A nanobody against a bacterial SCP2 domain-containing protein

The starting design was a nanobody that sat against a largely helical face of its target, a bacterial SCP2 domain-containing protein.

Target sequence: MAILFGSQEWVDALKKVLETSQPYKEAAKKWEGDLYIIVEPDASYKNRHVLYLDLWHGECREARVITDENEKSPKYRIFGPFTNMKQILDKKVDPVQSMMTGRIKVKGDMAQIMKMPRAAVELVNCMTGFETVFPD

Starting nanobody: QVQLVESGGGLVQAGGSLRLSCAASGSVSDILFMGWYRQAPGKQRELVAAISLLDYTIYGDFVKGRFTISRGNAKNTVYLQMNSLSVEDTAVYYCAAMVLDDNDELVEYWGQGTQVTVSS

Computed backbone of the complex, before any changes:
Amino acid sequence: MAILFGSQEWVDALKKVLETSQPYKEAAKKWEGDLYIIVEPDASYKNRHVLYLDLWHGECREARVITDENEKSPKYRIFGPFTNMKQILDKKVDPVQSMMTGRIKVKGDMAQIMKMPRAAVELVNCMTGFETVFPD
Amino acid sequence: QVQLVESGGGLVQAGGSLRLSCAASGSVSDILFMGWYRQAPGKQRELVAAISLLDYTIYGDFVKGRFTISRGNAKNTVYLQMNSLSVEDTAVYYCAAMVLDDNDELVEYWGQGTQVTVSS
């Protein structure tokens, strides 16, 4: 059964994959920081999503869809248009390249992200660990 | 402060190869990524390749396996091996470094560029 992108079920599925991914655990074992992933609408996608991940030492301690952006104060905000996020999810564009070139924006300590580029790659790999359906 | 010096550019026939070198000097202990961008006349500067301190490599889509970035024995030197060159690869190639400054902020340094010209 495919899971609707941006739903609570979607982030729950992601959390389960992160809990069992040895490549992610190894790549992110020194990572300390929660984050918002903010999917912005564009010409091809009308919904806005704010996804919260509490990532700590290779574990995902919490995964939630956020409706009030002031509810959390994440250490990082990763944001960009749906089209750009979709290209990363489809593995057509490298997530580190996207952040370096500004295709995806980062608010937070970019140096820590650039020190652990494999963690970003493996996080994206986990997002492809289950079937996703996108709203019309 | 980081200074970047490129070398190895020049004129080459289509199908040929070139190897670009970039040497970093100055405060080189905090370089997180080094790599190459290129800019052809009338086009925007685009990423060619980059390599991280931990040897994570990134390539632009147009590279299609033709170029290889590598790090020298001294970690402050990078090489770009460019094979199967075509006229579309003609551009000024710039070395770039992403460096962590004393305030833990990322700063980009750029070389002056080296011309690569591919003739048919």

All structures and binding effects described here were computed, not measured. Numbering is sequential along each chain and follows no antibody scheme.

In the binder's CDR1, Leu32 lay against target Lys115, and Phe33 against Met100, Met114 and Pro117. In CDR2, Tyr56 hydrogen-bonded to target Asp94 and rested on Val96, Pro117, Arg118 and Val121. Binder Ile58 covered target Val96 and Gln97, sharing the latter with framework Leu47. From CDR3, Met98 met target Met100 and Met114, Leu100 touched target Ala111, and Leu106 reached target Met110 and Ala111. This design was the first reference, the best so far, from which candidates were made and against which they were judged.

1. Two replacements were made, Y56K and L106M, and the predicted outcome was a decline in binding. The candidate could not be placed reliably. Lysine probably substituted poorly for a ring lying on target Val96, Pro117 and Val121, even with Asp94 nearby, but the CDR3 methionine may have contributed. Neither was kept.

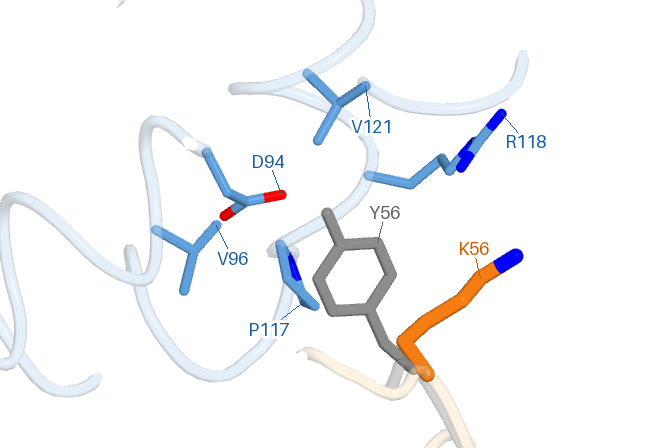
Y56K laid onto the reference pose near target Asp94, Val96 and Pro117, with the old side chain gray, the new one orange and target residues blue. Throughout, dashed lines are the polar contacts of just the one model drawn; the text goes by what most predictions agree on, which may be fewer bonds.

2. The computed verdict on S52A, L54G and I58V was essentially unchanged binding. The pose shifted: binder Ala52 settled on target Met114, and Val58 traded target Val96 for Met100. Binder Leu32 reached target Met110 and Glu105 formed a salt bridge with target Lys107, but Phe33 lost target Met114. Gains and losses apparently cancelled, and the reference stood.

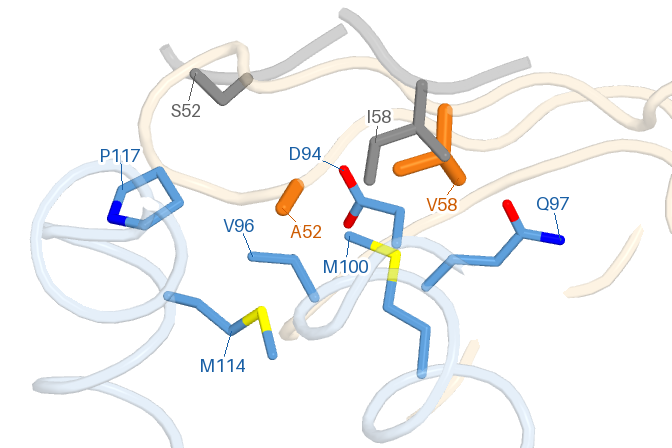
I58V and S52A with target Val96, Gln97, Met100 and Met114.

3. The predicted effect of F33Y with I58V was weaker binding. No dependable pose emerged, and both were dropped. The added hydroxyl may have been unwelcome among target Met100, Met114 and Pro117, while valine offered less surface to Val96 and Gln97.

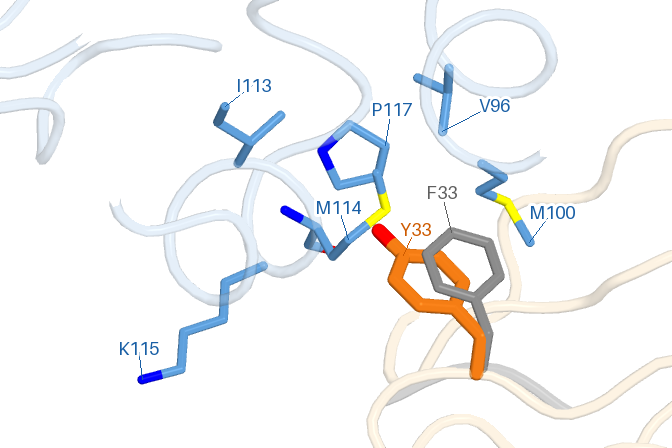
F33Y laid onto the reference pose beside target Met100, Met114 and Pro117.

4. Under M98F and L106Y, modelled binding was impaired. The original CDR3 side chains had fitted against target Met100, Met110, Ala111 and Met114. Two rigid rings may have crowded that surface, though there was no trustworthy pose to confirm it. The starting design remained the reference.

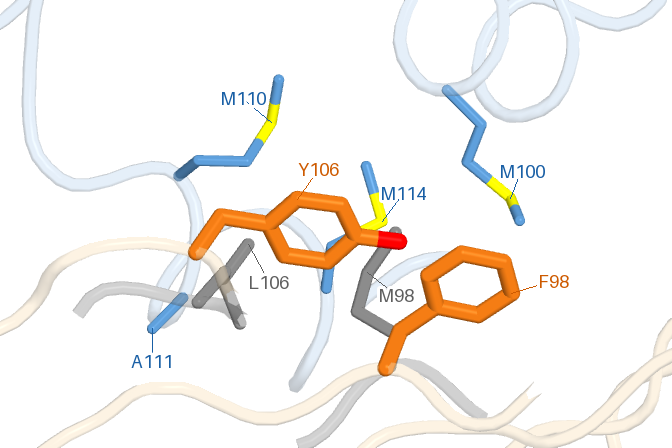
L106Y and M98F laid onto the reference pose near target Met100, Met110, Ala111 and Met114.

5. With L53I, L54G and M98K, the binder was expected to bind far more tightly. The pose shifted, and binder Ile53 lay against target Met114 and Lys115, where leucine had made no lasting contact. Binder Leu54 had only grazed target Lys115, whereas Gly54 formed a backbone-to-backbone hydrogen bond with target Met114, perhaps because losing the side chain let CDR2 approach. Binder Lys98 still touched target Met100 and also hydrogen-bonded to its backbone, which a methionine side chain could hardly do. Binder Leu47 and Ala50 closed onto that same residue, and Leu32 gained target Met110. No single replacement could be credited, and all three went into the new reference.

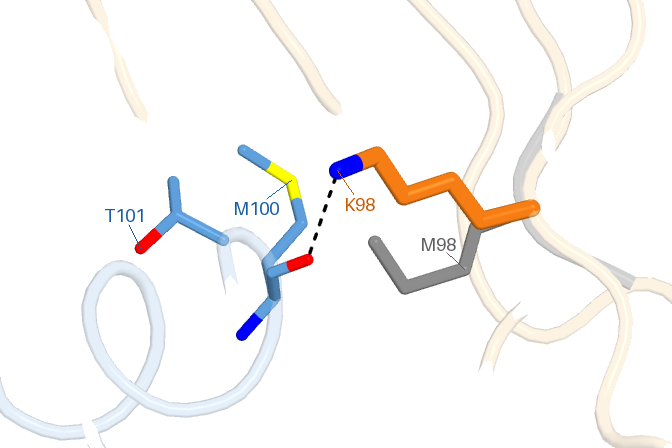
M98K beside target Met100 and Thr101, with the old binder laid onto the new pose.

6. The L32D, I58Y and L106I candidate was evaluated, and the combination was predicted to be strongly detrimental. It found no convincing pose and was discarded. Aspartate put a charge where binder Leu32 had covered target Met110 and Ala111, tyrosine added bulk by Val96, Gln97 and Met100, and isoleucine altered the branching beside Met100 and Met110. Any of these could have hurt.

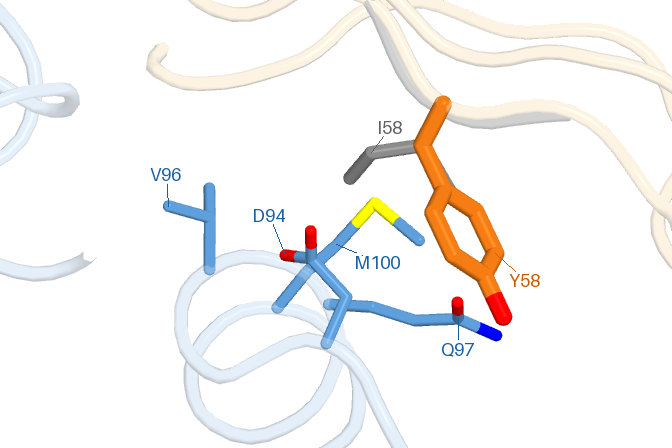
I58Y laid onto the reference pose near target Val96, Gln97 and Met100.

7. D30E and D104N were introduced, with no appreciable change in predicted binding. Binder Glu30 reached target Lys115 in a salt bridge that the shorter aspartate had lacked. Binder Asn104 kept the hydrogen bond to the backbone of target Gly108 but no longer leaned on Lys107. The new ion pair may have been too exposed to add much. Neither replacement was retained.

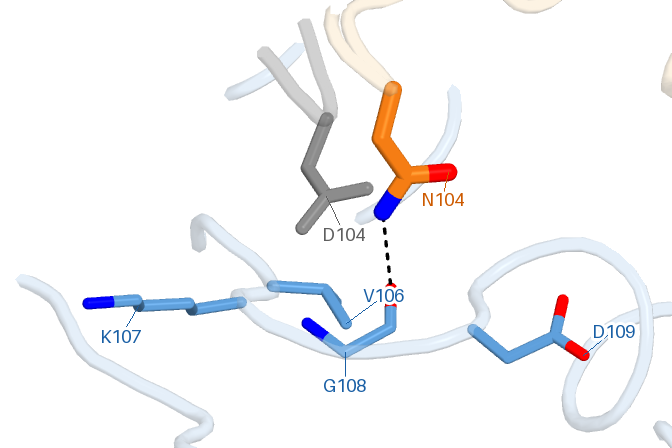
D104N with target Val106, Lys107, Gly108 and Asp109.

8. For S52A with D104N, the modelled verdict was much the same binding. Binder Ala52 only brushed target Met114, as serine had. Binder Asn104 gave up contact with target Lys107 but hydrogen-bonded to the backbone of both Val106 and Gly108, seemingly an even exchange. The reference stayed.

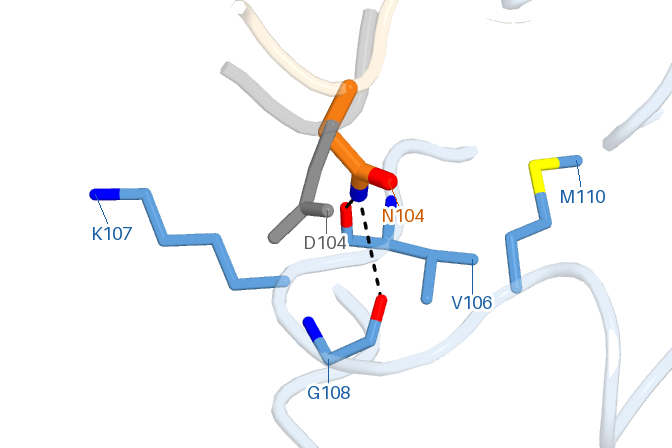
D104N beside target Val106, Lys107, Gly108 and Met110.

9. The expected effect of F33Y and D104N was much weaker binding. The candidate had no reliable placement and was set aside. Binder Phe33 had nestled among target Val96, Met100 and Met114, where burying a hydroxyl would be costly. Since D104N had been tolerated in other pairings, tyrosine was the likelier cause.

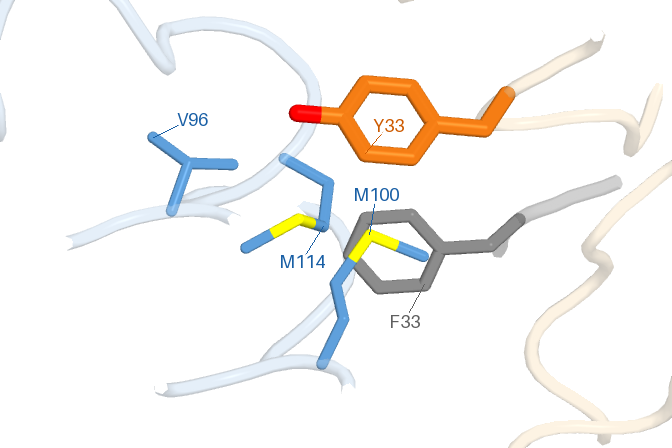
F33Y with target Val96, Met100 and Met114.

10. Under L100A, E105D and L106F, predicted binding was preserved. Binder Ala100 let go of target Met110, and Asp105 kept the salt bridge to target Lys105 but not Lys107. Binder Phe106 covered target Met100 and Met110 as leucine had. Hydrogen bonds to the target backbone were exchanged too, binder Ser52 gaining Met114 while Asp104 lost Gly108. This part of CDR3 appeared forgiving, but nothing was carried forward.

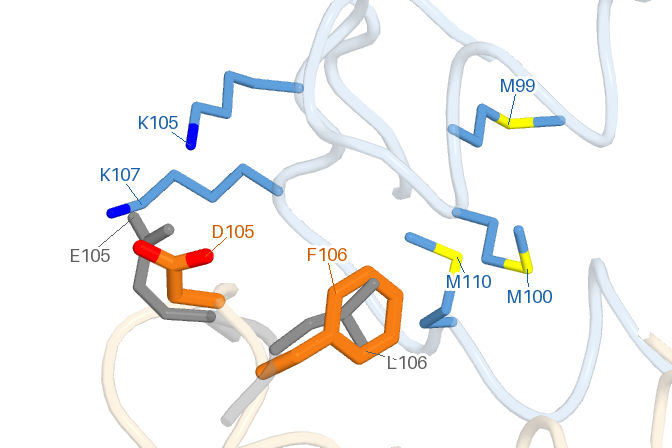
L106F and E105D with target Met100, Lys105, Lys107 and Met110.

11. With F33Y, D104N and L106Q, the nanobody was expected to bind far less tightly. Binder Tyr33 hydrogen-bonded to the backbone of target Met100 but left Val96 and Met114. Binder Asn104 disengaged, and Gln106 merely skimmed target Met110. Although Ser52 gained a hold on target Met114, binder Leu47 and Ala50 lost target Met100, and Ile58 lost target Val96. New hydrogen bonds apparently could not repay so much lost nonpolar contact, and the candidate was dropped.

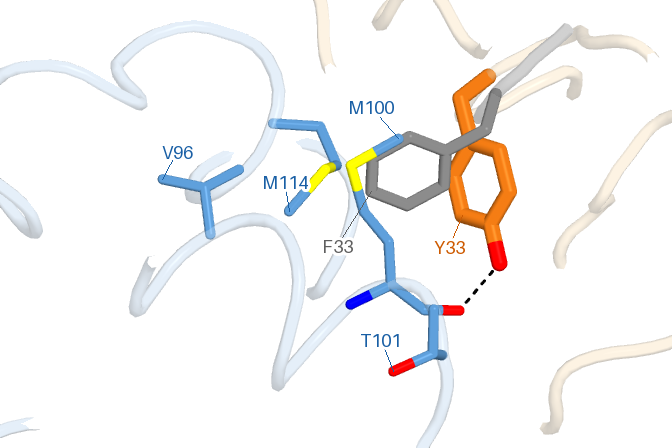
F33Y beside target Val96, Met100, Thr101 and Met114.

12. Pairing F33Y with S52A was computed to be strongly detrimental. Binder Tyr33 kept only target Met100, which Ala52 now touched too, while binder Leu47, Ala50 and Lys98 no longer packed against it. As S52A had been tolerated earlier, suspicion again fell on the hydroxyl. The reference was unchanged.

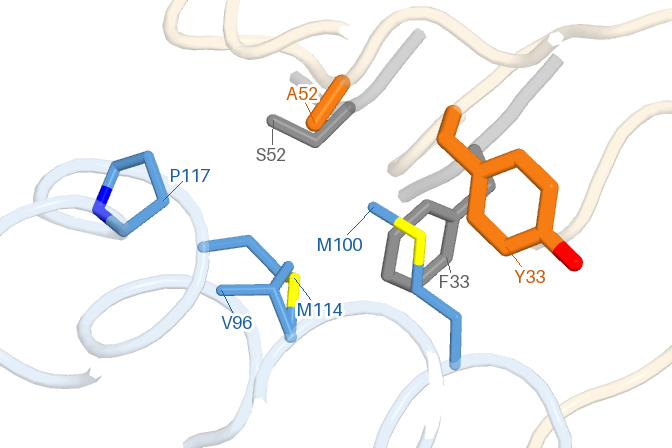
F33Y and S52A with target Val96, Met100, Met114 and Pro117.

13. CDR2 received I53Y, Y56D and I58M, and the predicted outcome was a steep decline. No credible pose was found, and none of them was kept. Aspartate removed the ring lying on target Val96, Pro117 and Val121 and may have repelled Asp94. The other replacements could also have spoiled the isoleucines' fit, against target Met114 and Lys115 on one side and Val96, Gln97 and Met100 on the other.

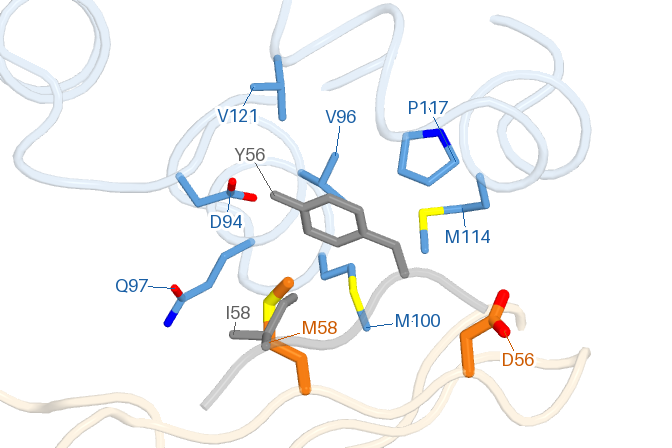
I58M and Y56D with target Asp94, Val96, Gln97, Met100 and Pro117.

14. The computed verdict on L100S and N103R was improved binding. Binder Ser100 gave up leucine's contact with target Met110, Arg103 kept the hydrogen bond from its own backbone to target Lys107, and Ser52 gained one to the backbone of target Met114. These contacts did not clearly explain the gain, since candidate 10 had made the same Ser52 bond without net benefit. Both replacements entered the new reference.

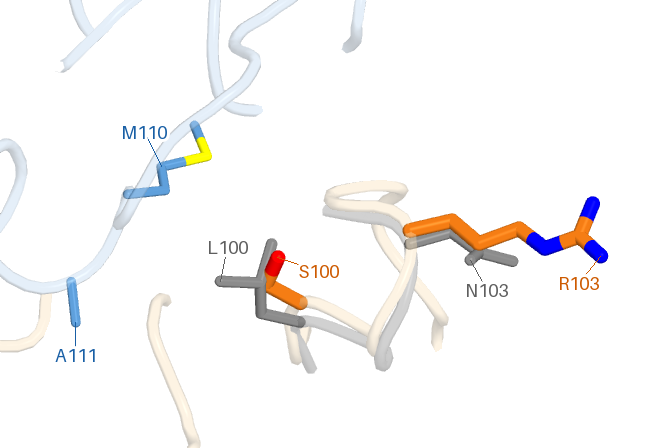
N103R and L100S with target Met110 and Ala111.

15. The predicted effect of L32V, R103P and D104N was weaker binding. Binder Val32 kept target Met110 and Ala111 and added Met114, but CDR3 loosened. Its Pro103, lacking an amide hydrogen, lost the backbone bond to target Lys107, and Asn104 lost target Gly108. Binder Glu105 also parted from target Lys107, and Leu106 from target Met100. Disrupted pairing with the target's strand was a plausible cause, and the reference held.

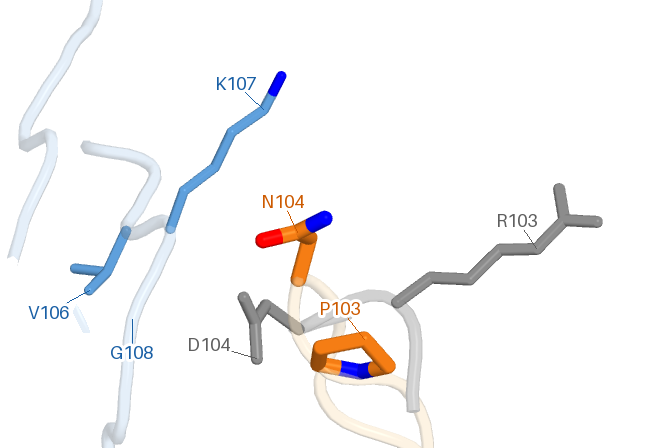
D104N and R103P with target Val106, Lys107 and Gly108.

16. Under G54A, K98R and D104N, modelled binding was impaired. Binder Ala54 touched target Lys115 and Pro117 but lacked glycine's backbone bond to Met114. Binder Arg98 reproduced lysine's contacts with target Met100, and Asn104 held target Gly108 but not Lys107. Binder Ser52 and Arg103 lost their hydrogen bonds to the target, and Ile53 left target Lys115. The added methyl may have pushed CDR2 outward, although it was not tested alone. The candidate was not kept.

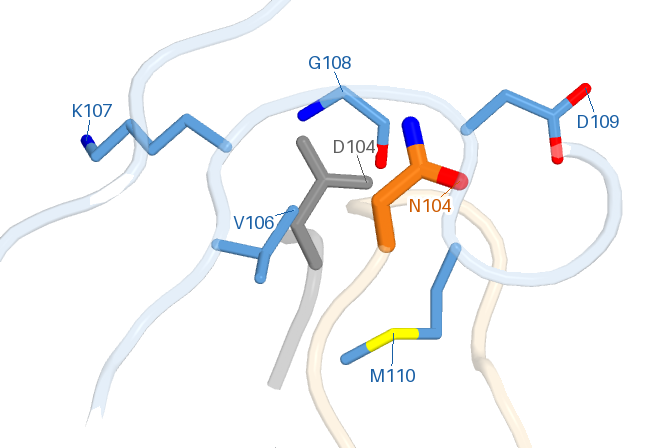
D104N with target Val106, Lys107, Gly108, Asp109 and Met110.

The best design overall was candidate 14, which carried L53I, L54G, M98K, L100S and N103R. Its interface was modelled with confidence, and it was predicted to bind far better than the starting nanobody.

Final sequence: QVQLVESGGGLVQAGGSLRLSCAASGSVSDILFMGWYRQAPGKQRELVAAISIGDYTIYGDFVKGRFTISRGNAKNTVYLQMNSLSVEDTAVYYCAAKVSDDRDELVEYWGQGTQVTVSS

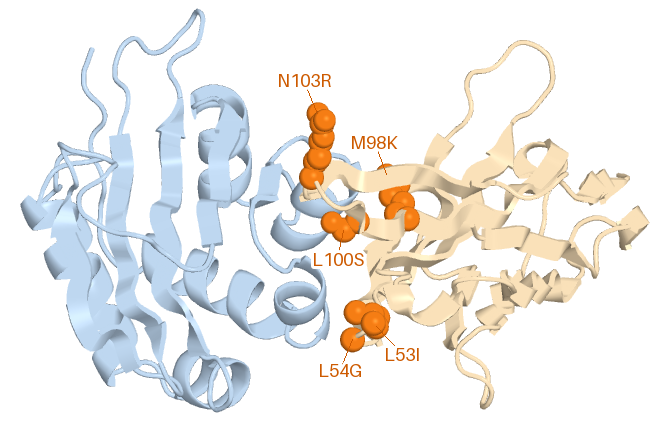
The final complex, with the target pale blue, the binder pale orange and side chains that differ from the start as orange spheres.

The predictions favored a binder that covered target Val96, Met100, Met110 and Met114 with nonpolar side chains, here Leu32, Phe33, Leu47, Ala50, Ile53, Ile58 and Leu106, while Tyr56 supplied both a ring and a hydrogen bond to target Asp94. Around that core they favored bonds to the target's backbone: binder Gly54 and Ser52 at Met114, a long donor such as Lys98 at Met100, and CDR3 residues 103 and 104 at Lys107 and Gly108. An acidic residue at binder position 105 paired with the strand's lysines, and position 100 could be small. Although replacements always came in groups, the predictions argued most consistently against tyrosine at binder position 33, and more tentatively against charge at 32 or 56, a side chain at 54, proline at 103, and aromatic bulk at 53, 58 or 98.